The target is the response regulator protein TmoT from Planctomycetia, or possibly one domain of it. Its site is a patch of helices and loops where hydrophobic side chains and exposed backbone lie among acidic residues. A 90-residue minibinder meets this patch with its second and third helices.

Target sequence: MPSDLLEIVVVEDDPSMRRAIERMLRVGGFRPIMFGSAEASIEAGVLLTADCLILDIQLPGMSGLDLFEYSLPDGDSPPTIFITSFDNSAFRDRAGRLGASSYHQKPFLGRVLLDAVKQALQAPGENCRLGE

Starting binder sequence: PSKEEIKALLQEFKDIVKRVKEKIKKEEFKDKKIERRLKKAYKMAKKVLKRLQKIFKEKGSLTEEEVYEAKVFIAMLRGADFVLNKLANQ

Folding the sequences together gives this model.
């Protein structure tokens, strides 16, 4: 049943990238739920209901890192993948300290994104994929 | 922010904590993941509210960081309220 698909919440402010990620996730057999801002995603309760989060670090207003920082402790938050137009060691280090499942610089191949989602869903406690 | 704006913010925070608490108590959860996350979000937000109320009572003000924290947890509880409304309509 379509309602049994795992829900992957994506927060990405660029409409073209948002549509591309949405298509990639649907091809992968997931149910993408798309947001253009961190604030809208929080008020929709995505920290409570998502099976996985894909967060762009560079968002207007609240960053993807800020959004994840308010995630639930002790592994109660959804597994989270960061994406970014601009990679730097500070972003990568903070994502690691917060327990991100993985971190990817845009642009990336659809297969890379789908593999990251599959791995995040399989092993919520394995957050050692940063730097791959 | 003015003292009156902070009072209004903390009242809003208190009201939504109470509303979410009531809805959690009434809900017969089918999904343990959502139940755990909702209860955790409620407990975290309640703890933050108590701390900020104490600070405001003692100092008459909140820092910009403390005001931001209140707004984030209010948004989180609005998300919880939205989810609880959806569950109640199933």
């Amino acid at each position: 049943m379509p309602s049994d698909l795992l829900e992957i919440v994506v927060v990405e402010d660029d409409p073209s990238m948002r549509r591309a990620i949405e298509r990639m996730l649907r091809v992968g057999g997931f149910r993408p739920i798309m947001f253009g801002s961190a604030e809208a995603s929080i008020e929709a309760g995505v920290l409570l209901t998502a099976d996985c989060l894909i967060l762009d670090i560079q968002l207007p207003g609240m960053s993807g890192l800020d959004l994840f920082e308010y995630s639930l402790p002790d592994g109660d938050s959804p597994p989270t993948i960061f994406i970014t137009s601009f990679d730097n060691s500070a972003f990568r280090d903070r994502a690691g300290r917060l327990g991100a499942s993985s971190y990817h610089q845009k642009p990336f191949l659809g297969r890379v994104l789908l593999d990251a989602v599959k791995q995040a869903l399989q092993a919520p406690g394995e957050n050692c994929r940063l730097g791959e | 922010p003015s003292k009156e704006e902070i009072k209004a913010l903390l009242q809003e925070f208190k009201d939504i904590v109470k509303r979410v608490k009531e809805k959690i108590k009434k809900e017969e959860f089918k999904d343990k993941k959502i139940e755990r996350r909702l209860k955790k979000a409620y407990k975290m937000a309640k703890k933050v509210l108590k701390r900020l109320q104490k600070i405001f009572k003692e100092k008459g003000s909140l820092t910009e960081e403390e005001v931001y924290e209140a707004k984030v947890f209010i948004a989180m509880l609005r998300g919880a309220d939205f989810v609880l409304n959806k569950l109640a309509n199933q």

The binder's second helix presents mostly basic side chains to the target's Leu48, Asp51 and the loop from Leu72 to Pro78. Its third helix reaches from the target's Met62 and Tyr70 across to Glu43, Ala44 and Gly45. All structures here are predictions, and designs are ranked by a computational score, not by experiment. Each trial edits the best design so far and is compared with it.

## Trial 1: Positions 36, 37 and 38

The binder's Arg36 became aspartate, Arg37 leucine and Leu38 isoleucine. Arg36 had formed a salt bridge with the target's Asp76, and Leu38 had packed on its Leu48. Arg37 had hydrogen-bonded to the target backbone at Leu48, Ala50 and Asp76 while packing among nearby side chains.

The variant ranked far worse and could not be placed confidently on the target. Losing both arginines and putting an acid beside the target's Asp76 are plausible causes.

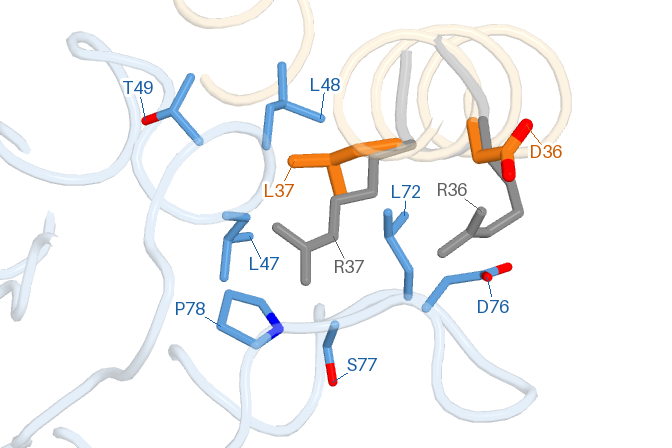
Binder Leu37 and Asp36 laid onto the earlier design's pose; in all close-ups, old side chains are gray, new ones orange and target residues blue. These views use one predicted model apiece and draw its polar contacts as dashes; the text follows the consensus of the predictions, so the two can differ.

## Trial 2: Position 36

The binder's Arg36, which packed and paired with the target's Asp76, was changed to lysine. This ranked far worse, and the prediction gave no reliable pose. Lysine keeps the positive charge, so arginine's longer reach or its flat, hydrogen-bonding guanidinium group probably matters here.

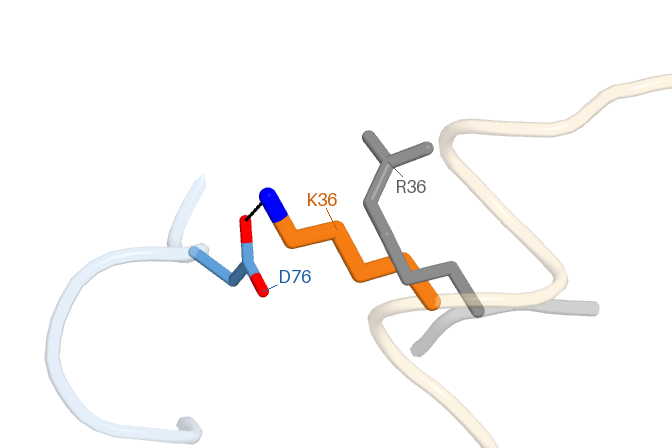
Arginine and lysine at binder position 36, with target Asp76.

## Trial 3: Positions 82 and 83

Glutamine replaced the binder's Phe82, which lay on the target's Ala44, and isoleucine replaced Val83, which rested on target Gly45 and Thr49. The design ranked far worse, with its placement uncertain. Isoleucine may crowd the target loop, or glutamine may be a poor substitute for the ring.

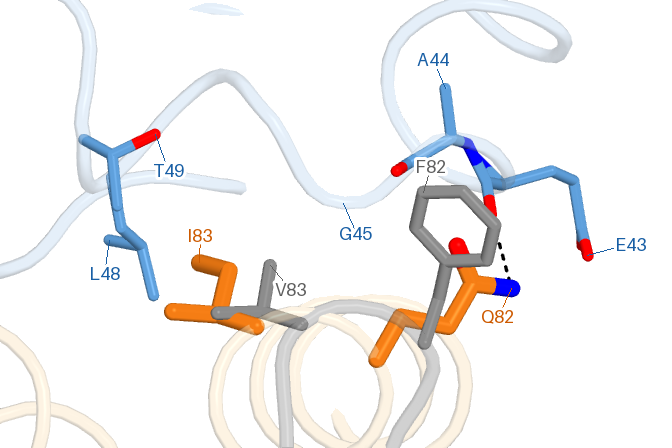
Binder Gln82 and Ile83 with the target region around Gly45.

## Trial 4: Positions 79, 82 and 83

The same two edits were joined by a change of binder Gly79 to asparagine. The glycine had only grazed target residues Ile42 through Gly45 and Leu48. The result again ranked far worse and lacked a convincing pose. Since the other two edits had already done that, little can be inferred about asparagine.

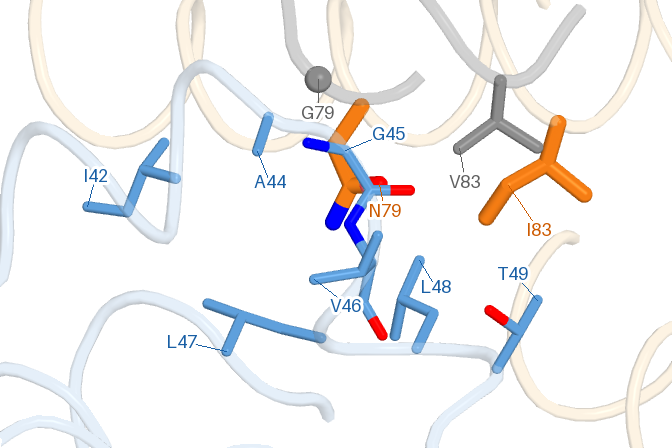
Binder Asn79 and Ile83 with target Ile42 and Ala44 through Thr49.

## Trial 5: Position 75

The binder's Ala75, on the third helix and barely reaching the target's Ile42 and Glu43, became leucine. This ranked better and became the running best. Leu75 packed on target Glu39 and Glu43. Glutamate has a nonpolar stretch beneath its charged tip, and leucine probably fills space against these carbons that alanine left empty.

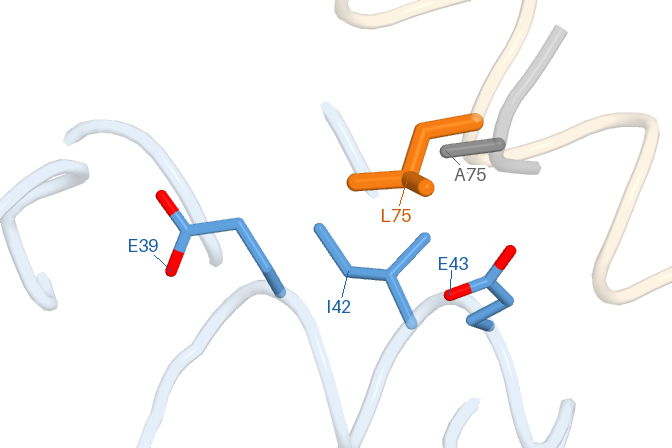
Alanine and leucine at binder position 75, with target Glu39, Ile42 and Glu43.

## Trial 6: Positions 37 and 82

Tyrosine replaced the binder's Arg37, which hydrogen-bonded to the target backbone, and leucine replaced Phe82, by now only brushing target Glu43 and Ala44. The pair ranked far worse, and no dependable complex emerged. Tyrosine is the likelier cause, since its rigid ring and single hydroxyl cannot reproduce arginine's hydrogen bonds, but it was not tested alone.

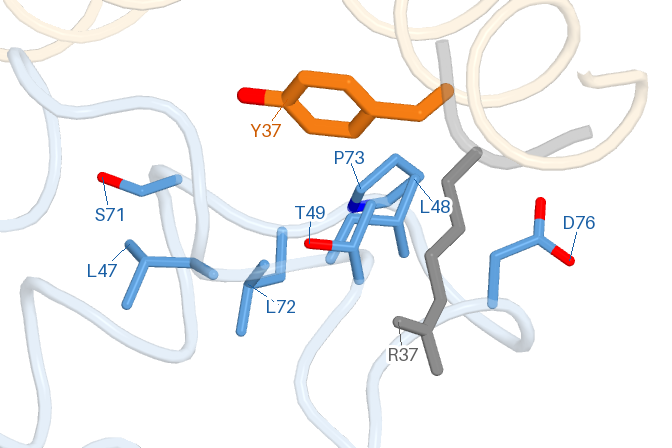
Binder Tyr37 with target residues including Leu48, Leu72 and Asp76.

## Trial 7: Position 37

The binder's Arg37 alone was changed to leucine. Besides its backbone hydrogen bonds, it had packed on the target's Leu48 and Pro78. The variant ranked far worse and had no well-defined pose. A hydrophobic side chain appears insufficient here, probably because the target's backbone carbonyls need hydrogen-bond donors, which leucine's side chain lacks.

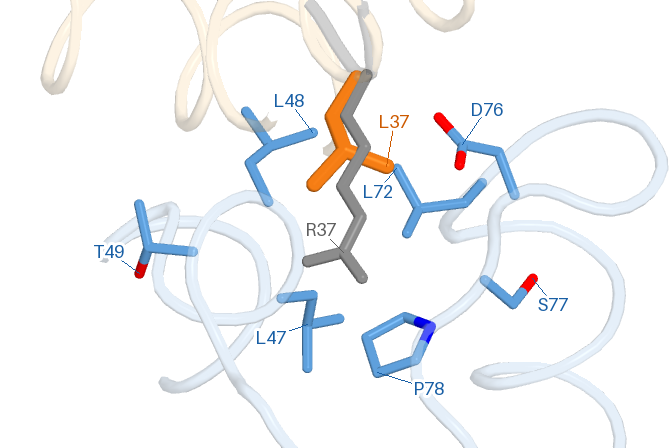
Binder Leu37 laid onto the earlier design's pose, with target residues including Leu48 and Pro78.

## Trial 8: Positions 34, 37 and 75

In the binder, Ile34 became valine, Arg37 asparagine and Leu75 alanine. They had contacted, respectively, the target's Thr49, the backbone around Leu48 and Asp76, and Glu39 and Glu43. The design ranked far worse, leaving the pose unresolved. All three side chains shrank, and asparagine, although a donor, is probably too short to stand in for arginine.

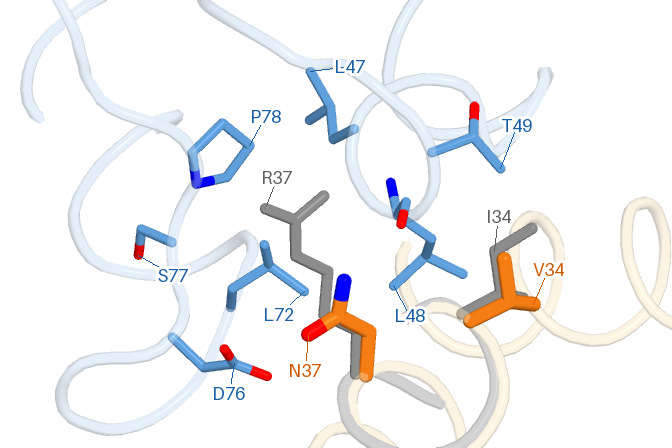
Binder Asn37 and Val34 laid onto the earlier design's pose.

## Trial 9: Positions 36, 76 and 83

The binder's Arg36 became glutamate, Met76 leucine and Val83 alanine. Their target partners had been Asp76, Ser71 and Gly45, in that order. This ranked far worse, with no trustworthy placement. Repulsion between the new glutamate and target Asp76 would fit the earlier sensitivity of position 36, though altered packing may also contribute.

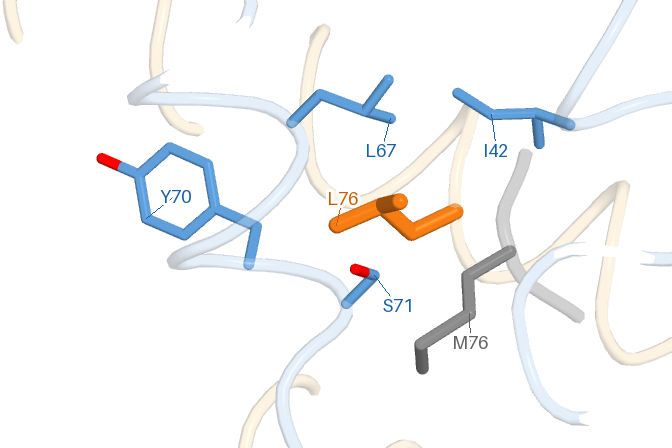
Binder Leu76 with target Ile42, Leu67, Tyr70 and Ser71.

## Trial 10: Positions 44 and 69

Asparagine replaced the binder's Met44, which packed on target Pro73, and glutamine replaced its Glu69, which had no consistent partner. The design ranked better and was carried forward. Gln69 packed on the target's Tyr70, while binder Asn44 made no lasting contact. The new packing, or one less negative charge facing an acidic site, may explain the rise, but neither edit was isolated.

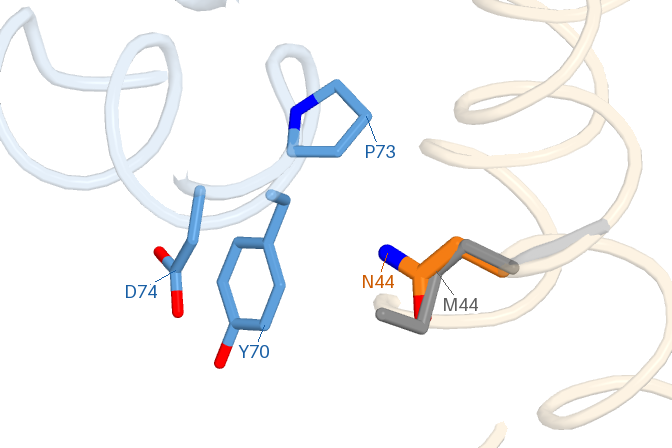
Binder Asn44 with target Tyr70, Pro73 and Asp74.

## Trial 11: Position 38

The binder's Leu38, packed against target Leu48, became isoleucine. It ranked about the same, so the best was unchanged. Ile38 scarcely reached that leucine, and binder Lys40 and Phe73 stopped packing on target Asp76 and Tyr70, respectively. The contacts do not explain why the rank held.

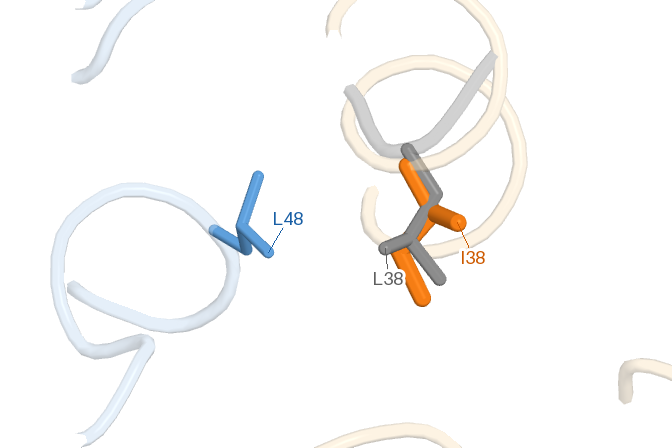
Leucine and isoleucine at binder position 38, with target Leu48.

## Trial 12: Position 65

The binder's Glu65, which had no regular contact with the target, was changed to glutamine. The ranking barely moved, and the edit was not kept. Gln65 only brushed the target's Tyr70, presumably too lightly to matter.

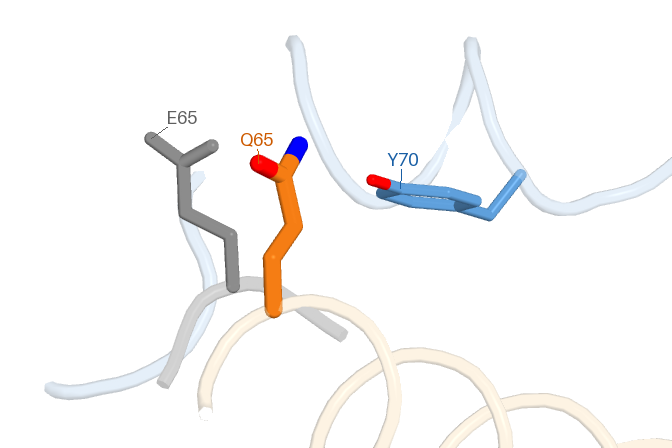
Glutamate and glutamine at binder position 65, with target Tyr70.

## Trial 13: Positions 73, 75 and 82

The binder's Phe73 became tryptophan, Leu75 methionine and Phe82 proline. The first had packed on target Tyr70, the second on Glu39 and Glu43, and the third on Ala44. The variant ranked far worse and could not be positioned reliably. Proline may disrupt the third helix, though the bulkier tryptophan or more flexible methionine could also be responsible.

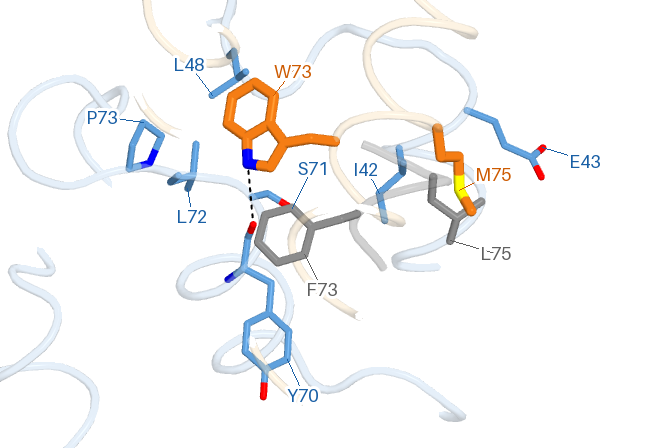
Binder Met75 and Trp73 with target residues including Glu43 and Tyr70.

## Trial 14: Positions 40 and 82

Serine replaced the binder's Lys40, salt-bridged to target Asp76, and lysine replaced Phe82, packed on target Ala44. This ranked about level and did not displace the best. Ser40 packed on and hydrogen-bonded to the same aspartate, while Lys82 just reached target Glu43. A short hydrogen bond can apparently substitute for this salt bridge, unless the two edits offset each other.

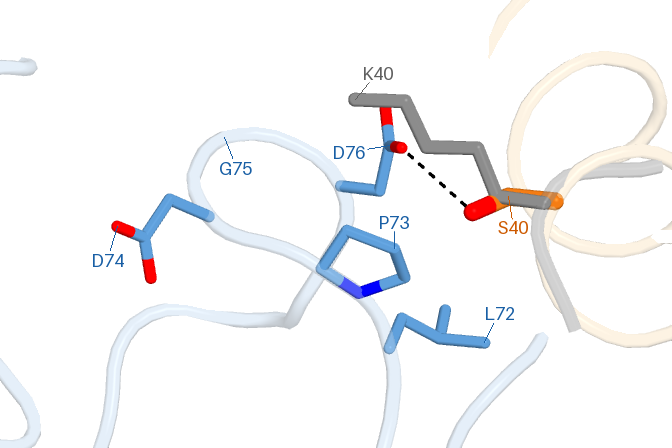
Binder Ser40 with the target loop from Leu72 to Asp76.

## Trial 15: Positions 36, 37 and 72

The binder's Arg36 became proline, Arg37 alanine and Val72 isoleucine. The arginines had held the target's Asp76 and nearby backbone, and the valine had packed on its Met62 and Tyr70. The design ranked far worse, without a credible pose. Removing both arginines and putting proline in a helix could account for that, so isoleucine's effect remains unknown.

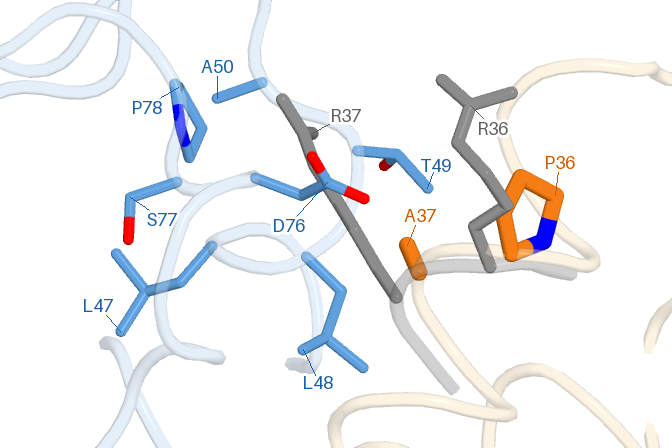
Binder Ala37 and Pro36 with target Leu47 through Ala50 and Asp76 through Pro78.

## Trial 16: Position 79

Lysine replaced the binder's Gly79, which lightly touched target Ile42, Glu43, Gly45 and Leu48. The variant ranked far worse, and its placement was uncertain. Although a positive charge might seem suited to the nearby glutamate, the helix probably passes too close to the target here to fit a long side chain.

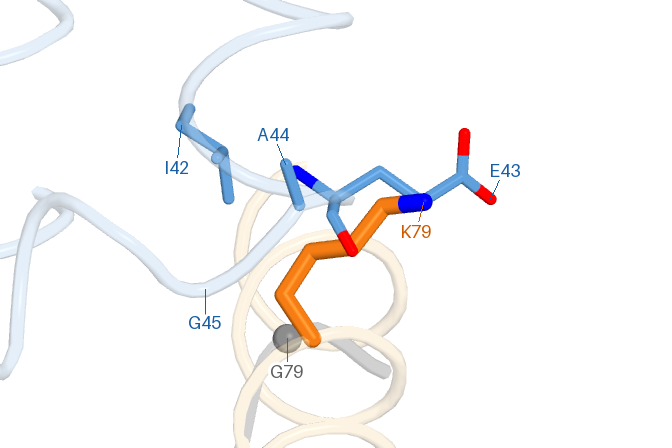
Binder Lys79 laid onto the earlier design's pose, with target Ile42 through Gly45.

## Trial 17: Positions 40, 65 and 73

The binder's Lys40 became serine, Glu65 glutamine and Phe73 alanine. The lysine had paired with target Asp76, the glutamate had no stable partner, and the phenylalanine had packed on target Tyr70. The combination ranked better and took the lead.

Ser40 hydrogen-bonded to target Asp76 and Gln65 to target Tyr70. Binder Ala73 made no steady contact, while Met76 gained packing on target Leu72. The serine and glutamine had each appeared without improving the rank, so removing the ring may have let its neighbors settle, or the edits may help only together.

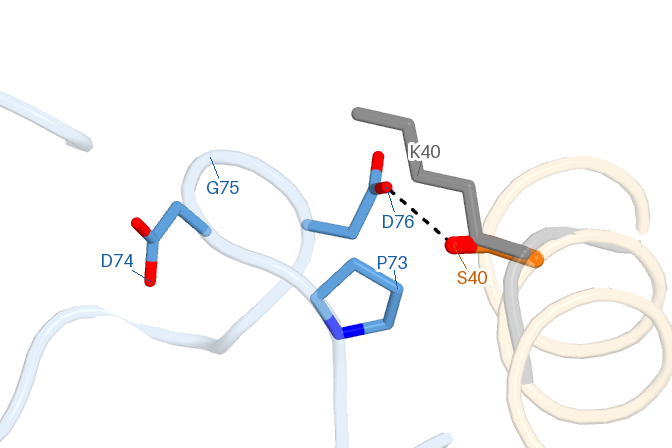
Binder Ser40 with target Pro73 through Asp76.

## Trial 18: Positions 44, 75 and 82

The binder's Asn44, now packing on target Pro73, became alanine. Leu75, on target Glu39 and Glu43, became phenylalanine, and Phe82, on target Ala44, became glutamine. This ranked far worse.

Binder Ala44 had no persistent contact, Phe75 packed on target Ile42, and Gln82 hydrogen-bonded to the backbone of target Glu43. The binder's Met76 lost its packing on Ile42, and its Arg78 lost both packing and the salt bridge with Glu43. The large ring may have displaced these neighbors, though the other edits cannot be excluded.

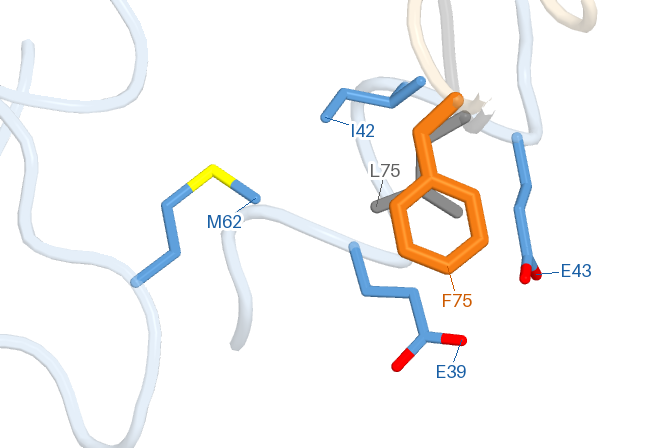
Binder Phe75 with target Glu39, Ile42, Glu43 and Met62.

## Trial 19: Positions 13, 68 and 82

Leucine replaced both the binder's Phe13, a first-helix residue with no steady target contact, and its Tyr68, which hydrogen-bonded to target Asp66 and packed on Asp66 and Tyr70. Binder Phe82, on target Ala44, became lysine. The design ranked better.

Leu13 still had no target partner, Leu68 kept the packing without the hydrogen bond, and Lys82 hydrogen-bonded to the backbone of target Glu43. Elsewhere, binder Arg37 gained a hydrogen bond to the backbone of target Leu47, and Gln69 and Val72 picked up packing on target Tyr70 and Ser71, respectively. This suggests a slight reseating of the interface, which cannot be credited to one edit.

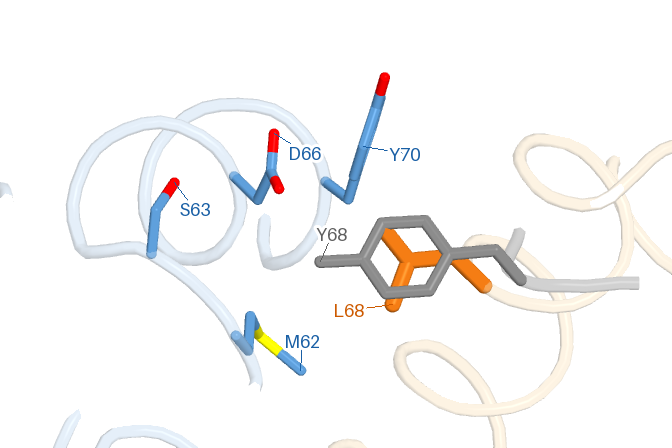
Binder Leu68 with target Met62, Ser63, Asp66 and Tyr70.

## What the predictions favor

The design from trial 19 is the overall best, ranking far above the start with a confidently predicted interface.

Final binder sequence: PSKEEIKALLQELKDIVKRVKEKIKKEEFKDKKIERRLKSAYKNAKKVLKRLQKIFKEKGSLTEQEVLQAKVAILMLRGADKVLNKLANQ

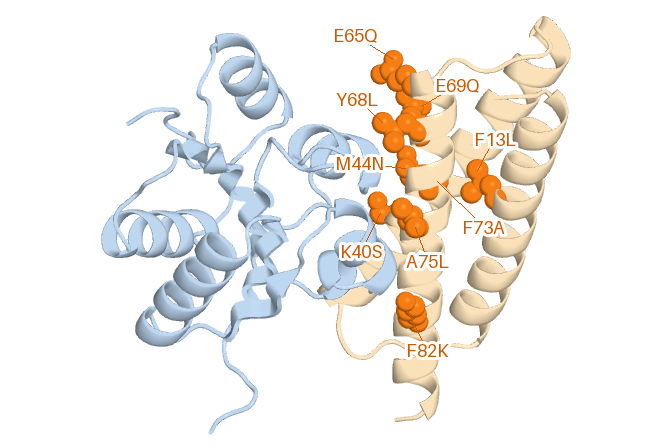
The final complex, with the target pale blue, the binder pale orange and side chains that differ from the start as orange spheres.

On the binder's second helix, the predictions favor arginine at both 36 and 37. Arg37 hydrogen-bonds to the target backbone at Leu47, Ala50 and Asp76 and packs on Leu48, Leu72 and Pro78. Arg36 is not among the final contacts, yet every variant that replaced either arginine ranked far worse. Nearby, binder Lys33 pairs with target Asp51, hydrophobic Ile34 and Leu38 cover target Thr49 and Leu48, and a small donor, Ser40, serves for target Asp76.

On the third helix, they favor aliphatic packing with polar edges. Binder Leu68, Val72, Leu75 and Met76 span the target from Asp66 and Tyr70 to Ile42 and Glu43, with leucine at 75 the only improvement shown by a single edit. Neutral glutamines at binder positions 65 and 69 meet target Tyr70, while basic Arg78 and Lys82 engage the side chain and backbone of target Glu43. Binder Val83 is worth keeping against target Gly45 and Leu48, although it was never changed alone.

The clearest things to avoid in the binder are replacing either arginine, even with lysine at 36, and putting a long side chain in place of Gly79. Prolines in the contact helices and an aromatic ring at 75 also look unfavorable, though that evidence comes only from combined edits.